Student: The target is a T9SS C-terminal target domain-containing protein from Ignavibacteriales, possibly just one domain of it, and the binder is a nanobody.

Target: MRMDGNIMSIWTALIDDSQLATGIEQEQHVPSEFRLYQNYPNPFNPETTISYDLKEPAHIQLKVYNVLGLEIATLVDESKQPGNYKVTVNARHLERSREMASGVYVYRLTTGKSEAVCKMVYLK

Starting nanobody: QVQLVESGGGLVRTGGSLRLSCAASGSDVSIILAKWYRQAPGLQREWIATIMSNRLATYASSVEGRFTGSRENEETVYLYLNNLEPEDTAVYYCEVLLIDGTDFYWGQGTQVTVSS

In silico complex, binder last:
């Protein structure tokens, strides 16, 4: 408990008169819940970062919509392992040829079993 | 101050239909998105639908094909319940995200009872 990770690195390199302990812990890389975080910065111009956690393997979709429900972009559409993830959104470089207008947008993370939604504000 | 009111519940026979309404009132209200949930006695609350527009709605598998969400305007969202079964008996809740707000708003629920 009082030993920290730096000591573990040094300890592994030096010696041990007992079994070497590997400090790989499973929970380090597996979140306890499915979660979609508020983007940062918010409001943003022109870039923001969206973070999310997956607690189990899933095919996920992360999409951006305007307030009328029109899909603006698909940011992620692939199978992923459990973990913490980030994706950067740049309002000027989305799939559509035109730049996003200032306003409120919604981003939505879905799996086969779960859904999470947040809103973000673009101010150019 | 924002108020959210669900309505349209009632008693209906198996195979019947109802239209639930979720209406926000207050200064400068505009619904971006509405989520519908239901809770039967003794059970956990169950997500059943998310509606952003008449063309962008998603449904839980238990209700897909029978329930349809729509928006009439920026302040009102409907949920049409068709081909109702006794297992659909529950209190139905609407949760909305408003354009000005940072949090979701909830109503007090509307009871749907389906008799055999």
């Amino acid at each position: 408990m009082r030993m920290d990770g730096n000591i573990m690195s040094i300890w592994t390199a030096l010696i041990d008169d007992s079994q070497l302990a590997t400090g790989i812990e499973q929970e380090q890389h597996v979140p306890s819940e499915f979660r979609l975080y508020q983007n940062y910065p918010n409001p943003f111009n022109p870039e923001t970062t969206i973070s999310y956690d997956l607690k189990e393997p899933a095919h996920i979709q992360l999409k951006v919509y305007n307030v009328l429900g029109l899909e603006i972009a698909t940011l992620v559409d692939e199978s992923k392992q459990p973990g913490n993830y980030k994706v950067t959104v740049n309002a000027r470089h989305l799939e559509r040829s035109r730049e996003m207008a200032s306003g409120v947008y919604v981003y939505r993370l879905t799996t086969g079993k779960s859904e999470a939604v947040c809103k973000m504000v673009y101010l150019k | 101050q924002v108020q959210l009111v669900e309505s349209g519940g009632g008693l209906v026979r198996t195979g019947g239909s109802l239209r639930l309404s979720c209406a926000a009132s207050g200064s400068d209200v505009s619904i971006i998105l509405a989520k519908w949930y239901r809770q039967a006695p003794g059970l956990q609350r169950e997500w059943i639908a998310t509606i952003m527009s008449n063309r962008l709605a998603t449904y839980a598998s238990s209700v897909e094909g029978r329930f349809t969400g729509s928006r009439e305007n920026e302040e009102t969202v409907y949920l049409y319940l068709n081909n109702l079964e006794p297992e659909d008996t529950a209190v139905y809740y609407c949760e909305v995200l408003l354009i000005d707000g940072t949090d979701f708003y909830w109503g007090q629920g509307t009871q749907v009872t389906v008799s055999s």

With each chain numbered sequentially, where is the site?

Tutor: It covers target strand residues Y65, N66, V104, V106, R108 and E115 to K119, plus loop residues V67 to G69. All structures and outcomes here are computed, and none has been tested experimentally. Each mutant is built on, and compared with, the baseline: the best design so far.

Student: What does L33V/L97V do, in CDR1 and CDR3?

Tutor: Predicted affinity falls. Binder L33 rests against target V117, and L97 against target K119, but the mutant has no reliable pose. Shorter side chains may lose that reach, though either substitution could be responsible.

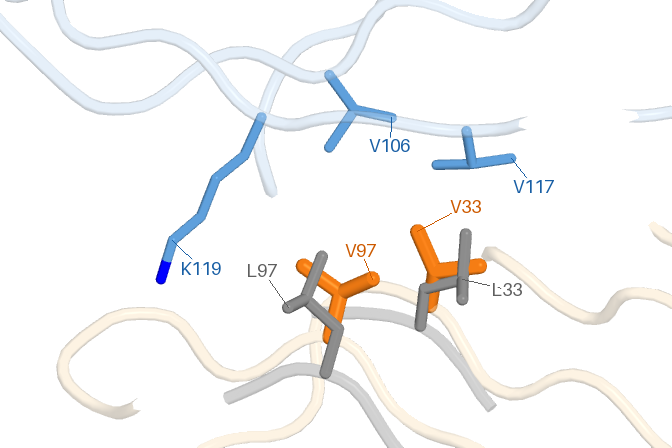
L33V/L97V near target V106, V117 and K119, with old side chains gray, new ones orange and target residues blue. Dashes in these pictures mark polar contacts in a single prediction; only those that persist from model to model count as bonds in the text.

Student: And L33V with S53G, in CDR2?

Tutor: Predicted affinity rises sharply, making this the baseline. V33 meets target V106 as well as V117. G53, like the serine, only grazes the target loop, but binder N54 gains a backbone hydrogen bond to L68, and binder I32 and M52 reach K119 and R108, respectively. Glycine may let CDR2 settle closer, though the two substitutions share the credit.

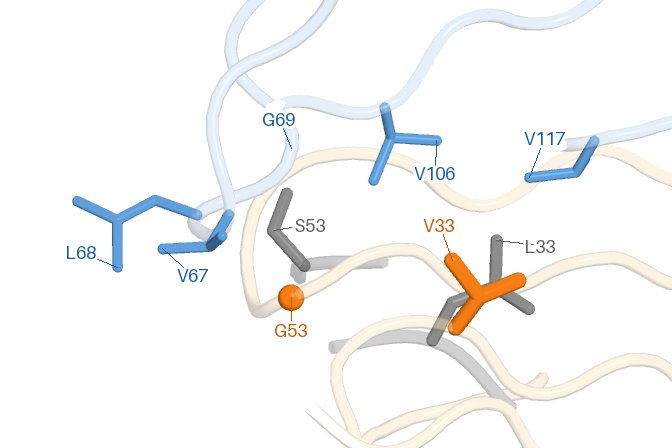
L33V/S53G with target V67, L68, G69, V106 and V117.

Student: What about V33Y/G53W/N54W, across CDR1 and CDR2?

Tutor: The calculation strongly disfavors it. No dependable pose remains to replace the packing of V33 or the backbone bond of N54. Three large aromatics plausibly overcrowd the interface.

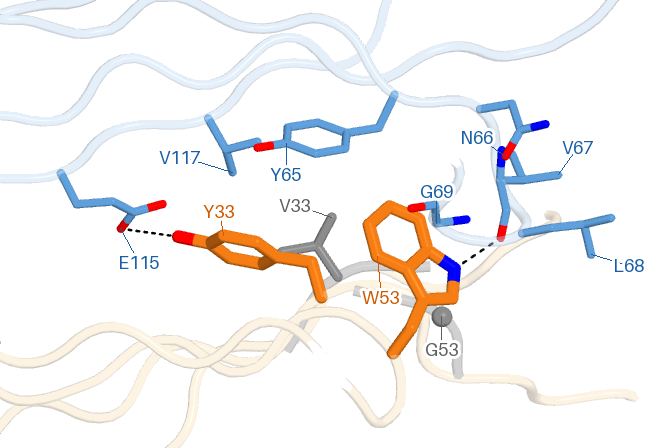
G53W and V33Y with target Y65 to G69, E115 and V117.

Student: And G53R alone?

Tutor: Predicted affinity falls steeply, with no convincing pose. Glycine sits right beside target V67 to G69, where a long, charged side chain probably fits poorly.

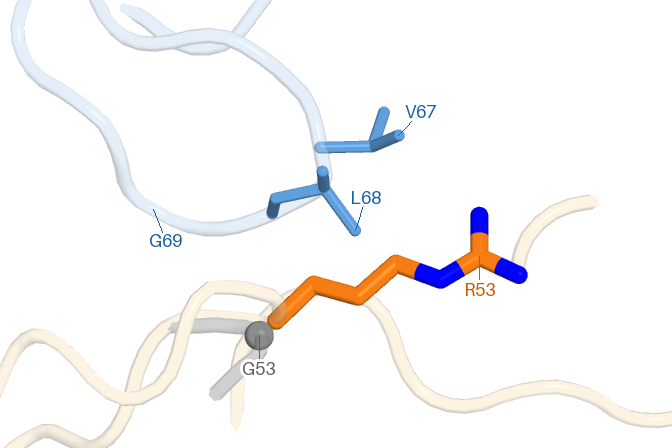
G53R laid onto the earlier design's pose, beside target V67, L68 and G69.

Student: How does M52I fare in CDR2?

Tutor: It is favored and becomes the baseline. Methionine touches target Y65, V106, R108 and V117; isoleucine keeps the first two and adds G69. Its reach is shorter, so the benefit may come from a more rigid, compact hydrophobic fit.

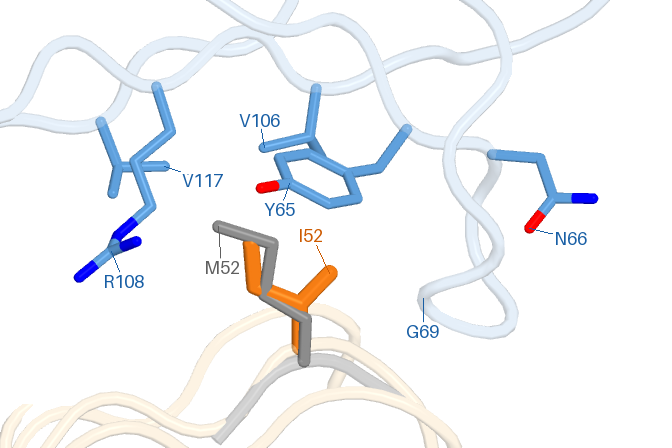
M52I with target Y65, N66, G69, V106, R108 and V117.

Student: What about N54Y/T58F in CDR2, together with L97M?

Tutor: Predicted affinity rises, and all three are carried forward. F58 gives up threonine's hydrogen bond to target R108 but lies against both R108 and Y65, as suits an aromatic ring. M97 extends leucine's K119 contact to V117 and C118. Meanwhile, binder positions 54 and 55 lose their backbone bonds to L68, and I52 leaves G69. The added packing seems to outweigh those losses.

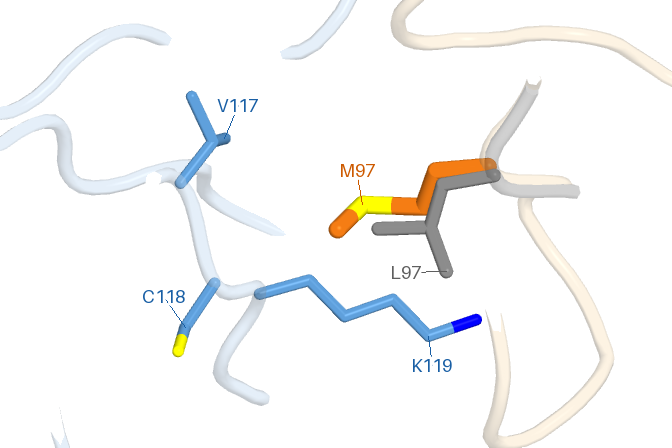
L97M with target V117, C118 and K119, the old binder laid onto the new pose.

Student: And Y54I/F58I?

Tutor: This pair is disfavored. Where Y54 only brushes target L68, I54 restores the backbone bond, as does binder R55. However, I58 keeps only R108 and loses Y65, suggesting that the ring matters more than those bonds.

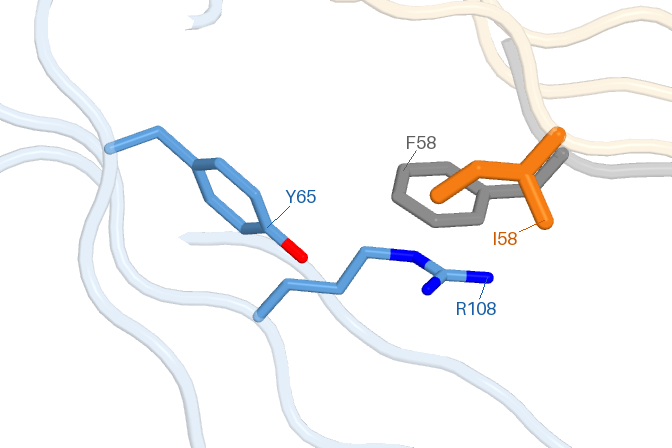
F58I with target Y65 and R108.

Student: What happens with M97A/D103E in CDR3?

Tutor: Predicted affinity drops. Alanine loses methionine's hold on target V117, C118 and K119, while neither acid at binder position 103 makes a lasting contact. The truncation at 97 is the likelier cause.

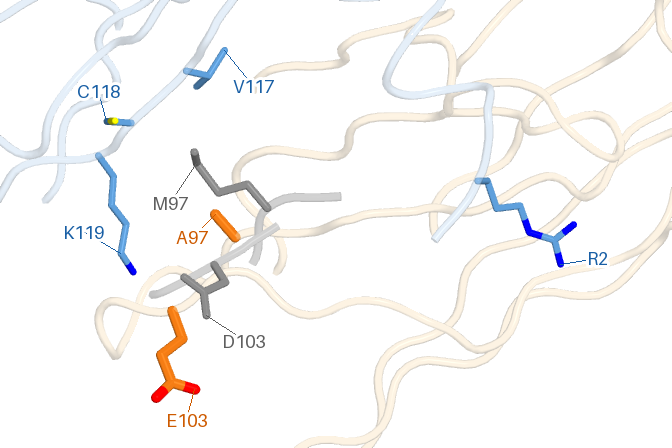
M97A/D103E with target R2, V117, C118 and K119.

Student: And V33I with L98N, in CDR3?

Tutor: The calculation disfavors it. I33 still meets target V106 and V117, and N98 keeps the backbone bond to K119, but binder M97 loses V117 and C118. The larger isoleucine may displace it, though L98N could also contribute.

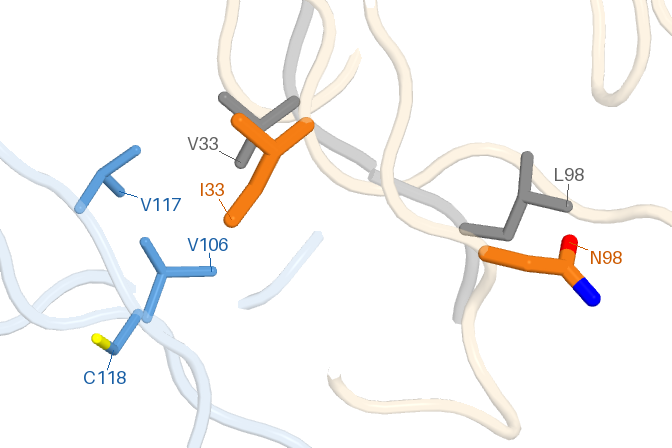
V33I/L98N with target V106, V117 and C118.

Student: How about G53F/L98Q?

Tutor: Predicted affinity falls. Unlike glycine, F53 presses on target N66, V67, V104 and V106, but the pose shifts. Q98 loses the backbone bond to K119, and binder I32, V33 and I52 lose V67, V106 and Y65, respectively. The ring appears to gain contacts at its neighbours' expense.

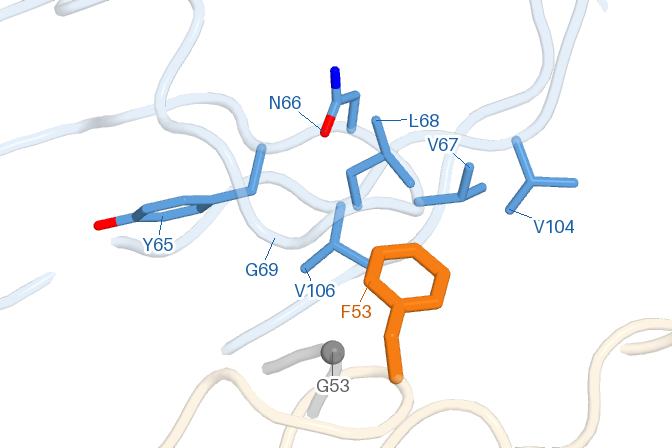
G53F with target Y65 to G69, V104 and V106.

Student: What does I32L do in CDR1?

Tutor: It is disfavored. Leucine keeps isoleucine's contacts with target V67 and K119 and adds V106, but binder M97 loses V117 and I99 loses V104. The different branching may disturb CDR3 packing.

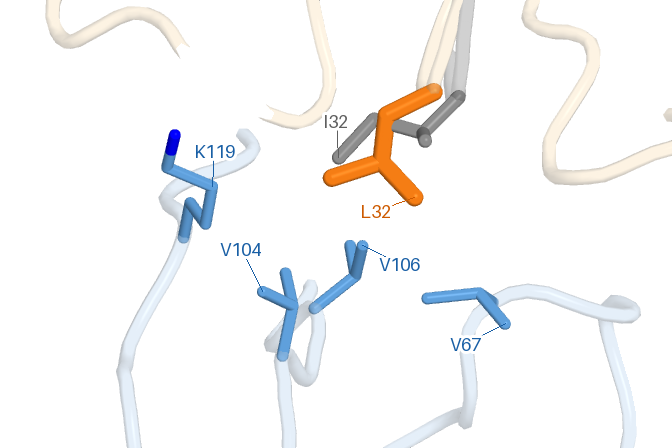
I32L with target V67, V104, V106 and K119.

Student: And I99L in CDR3?

Tutor: Predicted affinity is essentially unchanged, so the baseline keeps I99. Both residues touch target V104 and bond to K119 through the backbone, so either hydrophobic shape seems to serve.

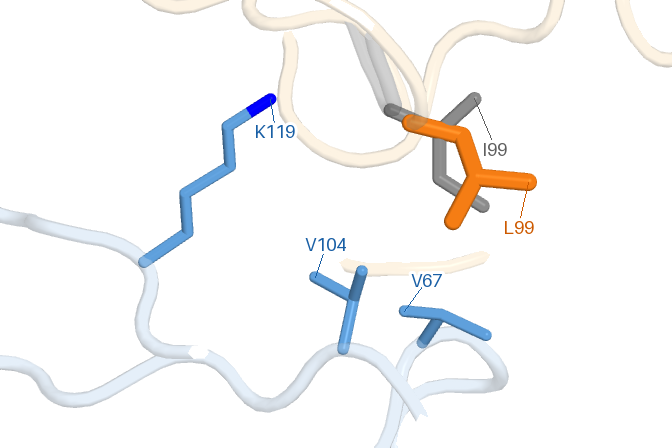
I99L with target V67, V104 and K119.

Student: What about I32M?

Tutor: Predicted affinity falls sharply. Methionine retains target V67 and reaches V104, Y105 and V106, but gives up K119. The contacts alone don't explain so large a drop; this position may need isoleucine's compact shape.

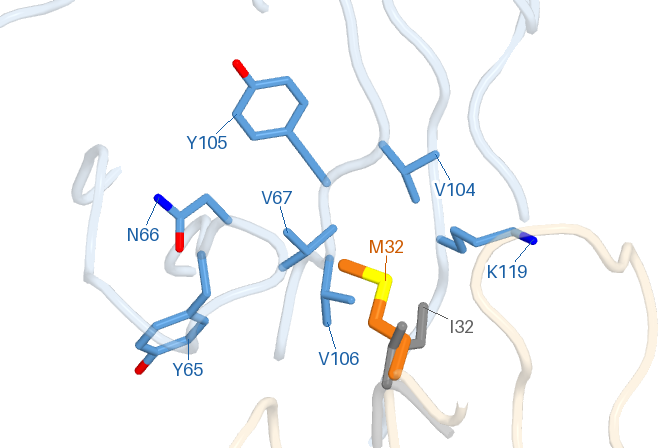
I32M with target Y65 to V67, V104 to V106 and K119.

Student: And I52R/L98R/I99H?

Tutor: It is heavily disfavored and yields no trustworthy pose. In the baseline, I52 lies against target Y65, I99 against V104, and both 98 and 99 bond to K119. Polar or charged replacements probably suit these hydrophobic contacts poorly, and K119 might repel an arginine.

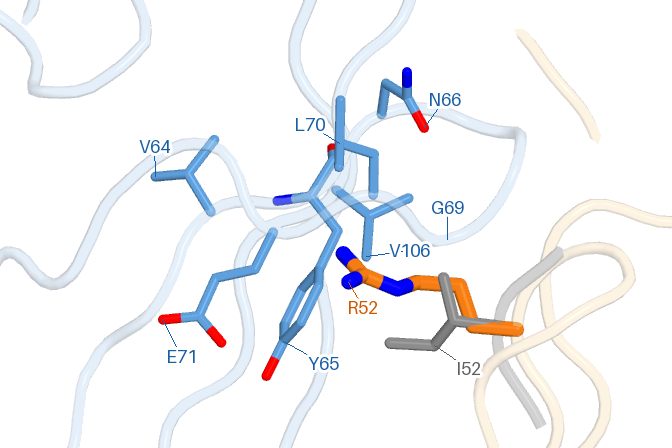
I52R laid onto the earlier design's pose, with target V64 to N66, G69 to E71 and V106.

Student: How does I52T/L98F/T102D fare?

Tutor: Here too predicted affinity drops steeply, without a reliable pose. Threonine offers less hydrophobic surface for target Y65, and F98 adds bulk where CDR3 bonds to K119. T102, also in CDR3, has no stable target contact to lose. The blame can't be assigned to one substitution.

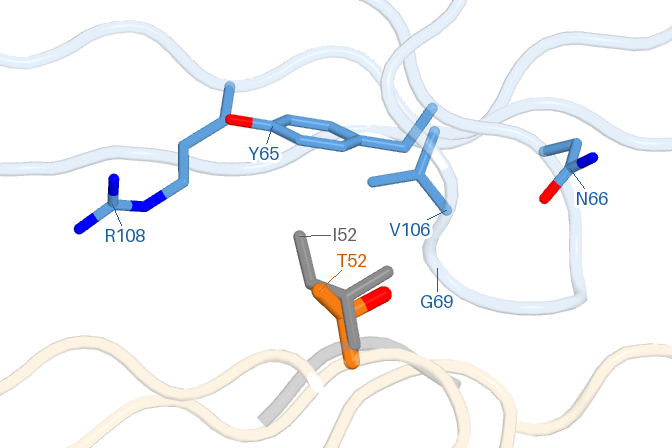
I52T with target Y65, N66, G69, V106 and R108.

Student: And F58L/L98M?

Tutor: The calculation disfavors it. M98 preserves the backbone bond to target K119, while L58 keeps R108 but loses Y65. This echoes the F58I mutant and again points to the ring, though neither substitution at 58 appears alone.

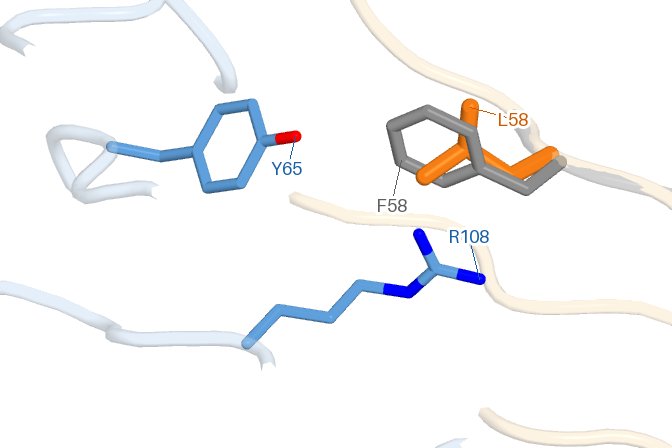
F58L with target Y65 and R108.

Student: Which design is best overall?

Tutor: The one carrying L33V/M52I/S53G/N54Y/T58F/L97M. Its predicted affinity is far above the starting nanobody's, and its interface is modelled with confidence.

Final nanobody: QVQLVESGGGLVRTGGSLRLSCAASGSDVSIIVAKWYRQAPGLQREWIATIIGYRLAFYASSVEGRFTGSRENEETVYLYLNNLEPEDTAVYYCEVMLIDGTDFYWGQGTQVTVSS

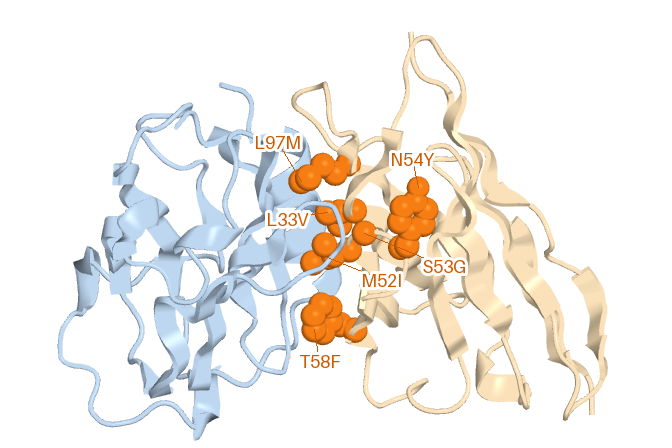
The final complex, with the target pale blue, the binder pale orange and side chains that differ from the start as orange spheres.

Student: So what does this target want from a binder?

Tutor: The predictions favor closely fitted hydrophobic side chains. That means isoleucine at binder position 32 against target V67 and K119, valine at 33 against V106 and V117, and isoleucine at 52 against Y65. They also favor an aromatic at 58 spanning Y65 and R108, methionine at 97 along V117 to K119, and isoleucine or leucine at 99 on V104. The preferences at 33, 58 and 97 are inferred from combined substitutions.

Polar contacts complete the modelled interface. The backbones of binder L98, I99 and G101 hydrogen-bond to target K119, while target E115 forms a salt bridge with binder K35 and hydrogen bonds with T50 and framework W47.

The predictions argue for keeping glycine at 53 and avoiding bulk there. They also discourage leucine or methionine at 32 and, less directly, short side chains at 97 and polar ones at 52. Extra contacts at one position are a poor guide when they cost its neighbours their fit.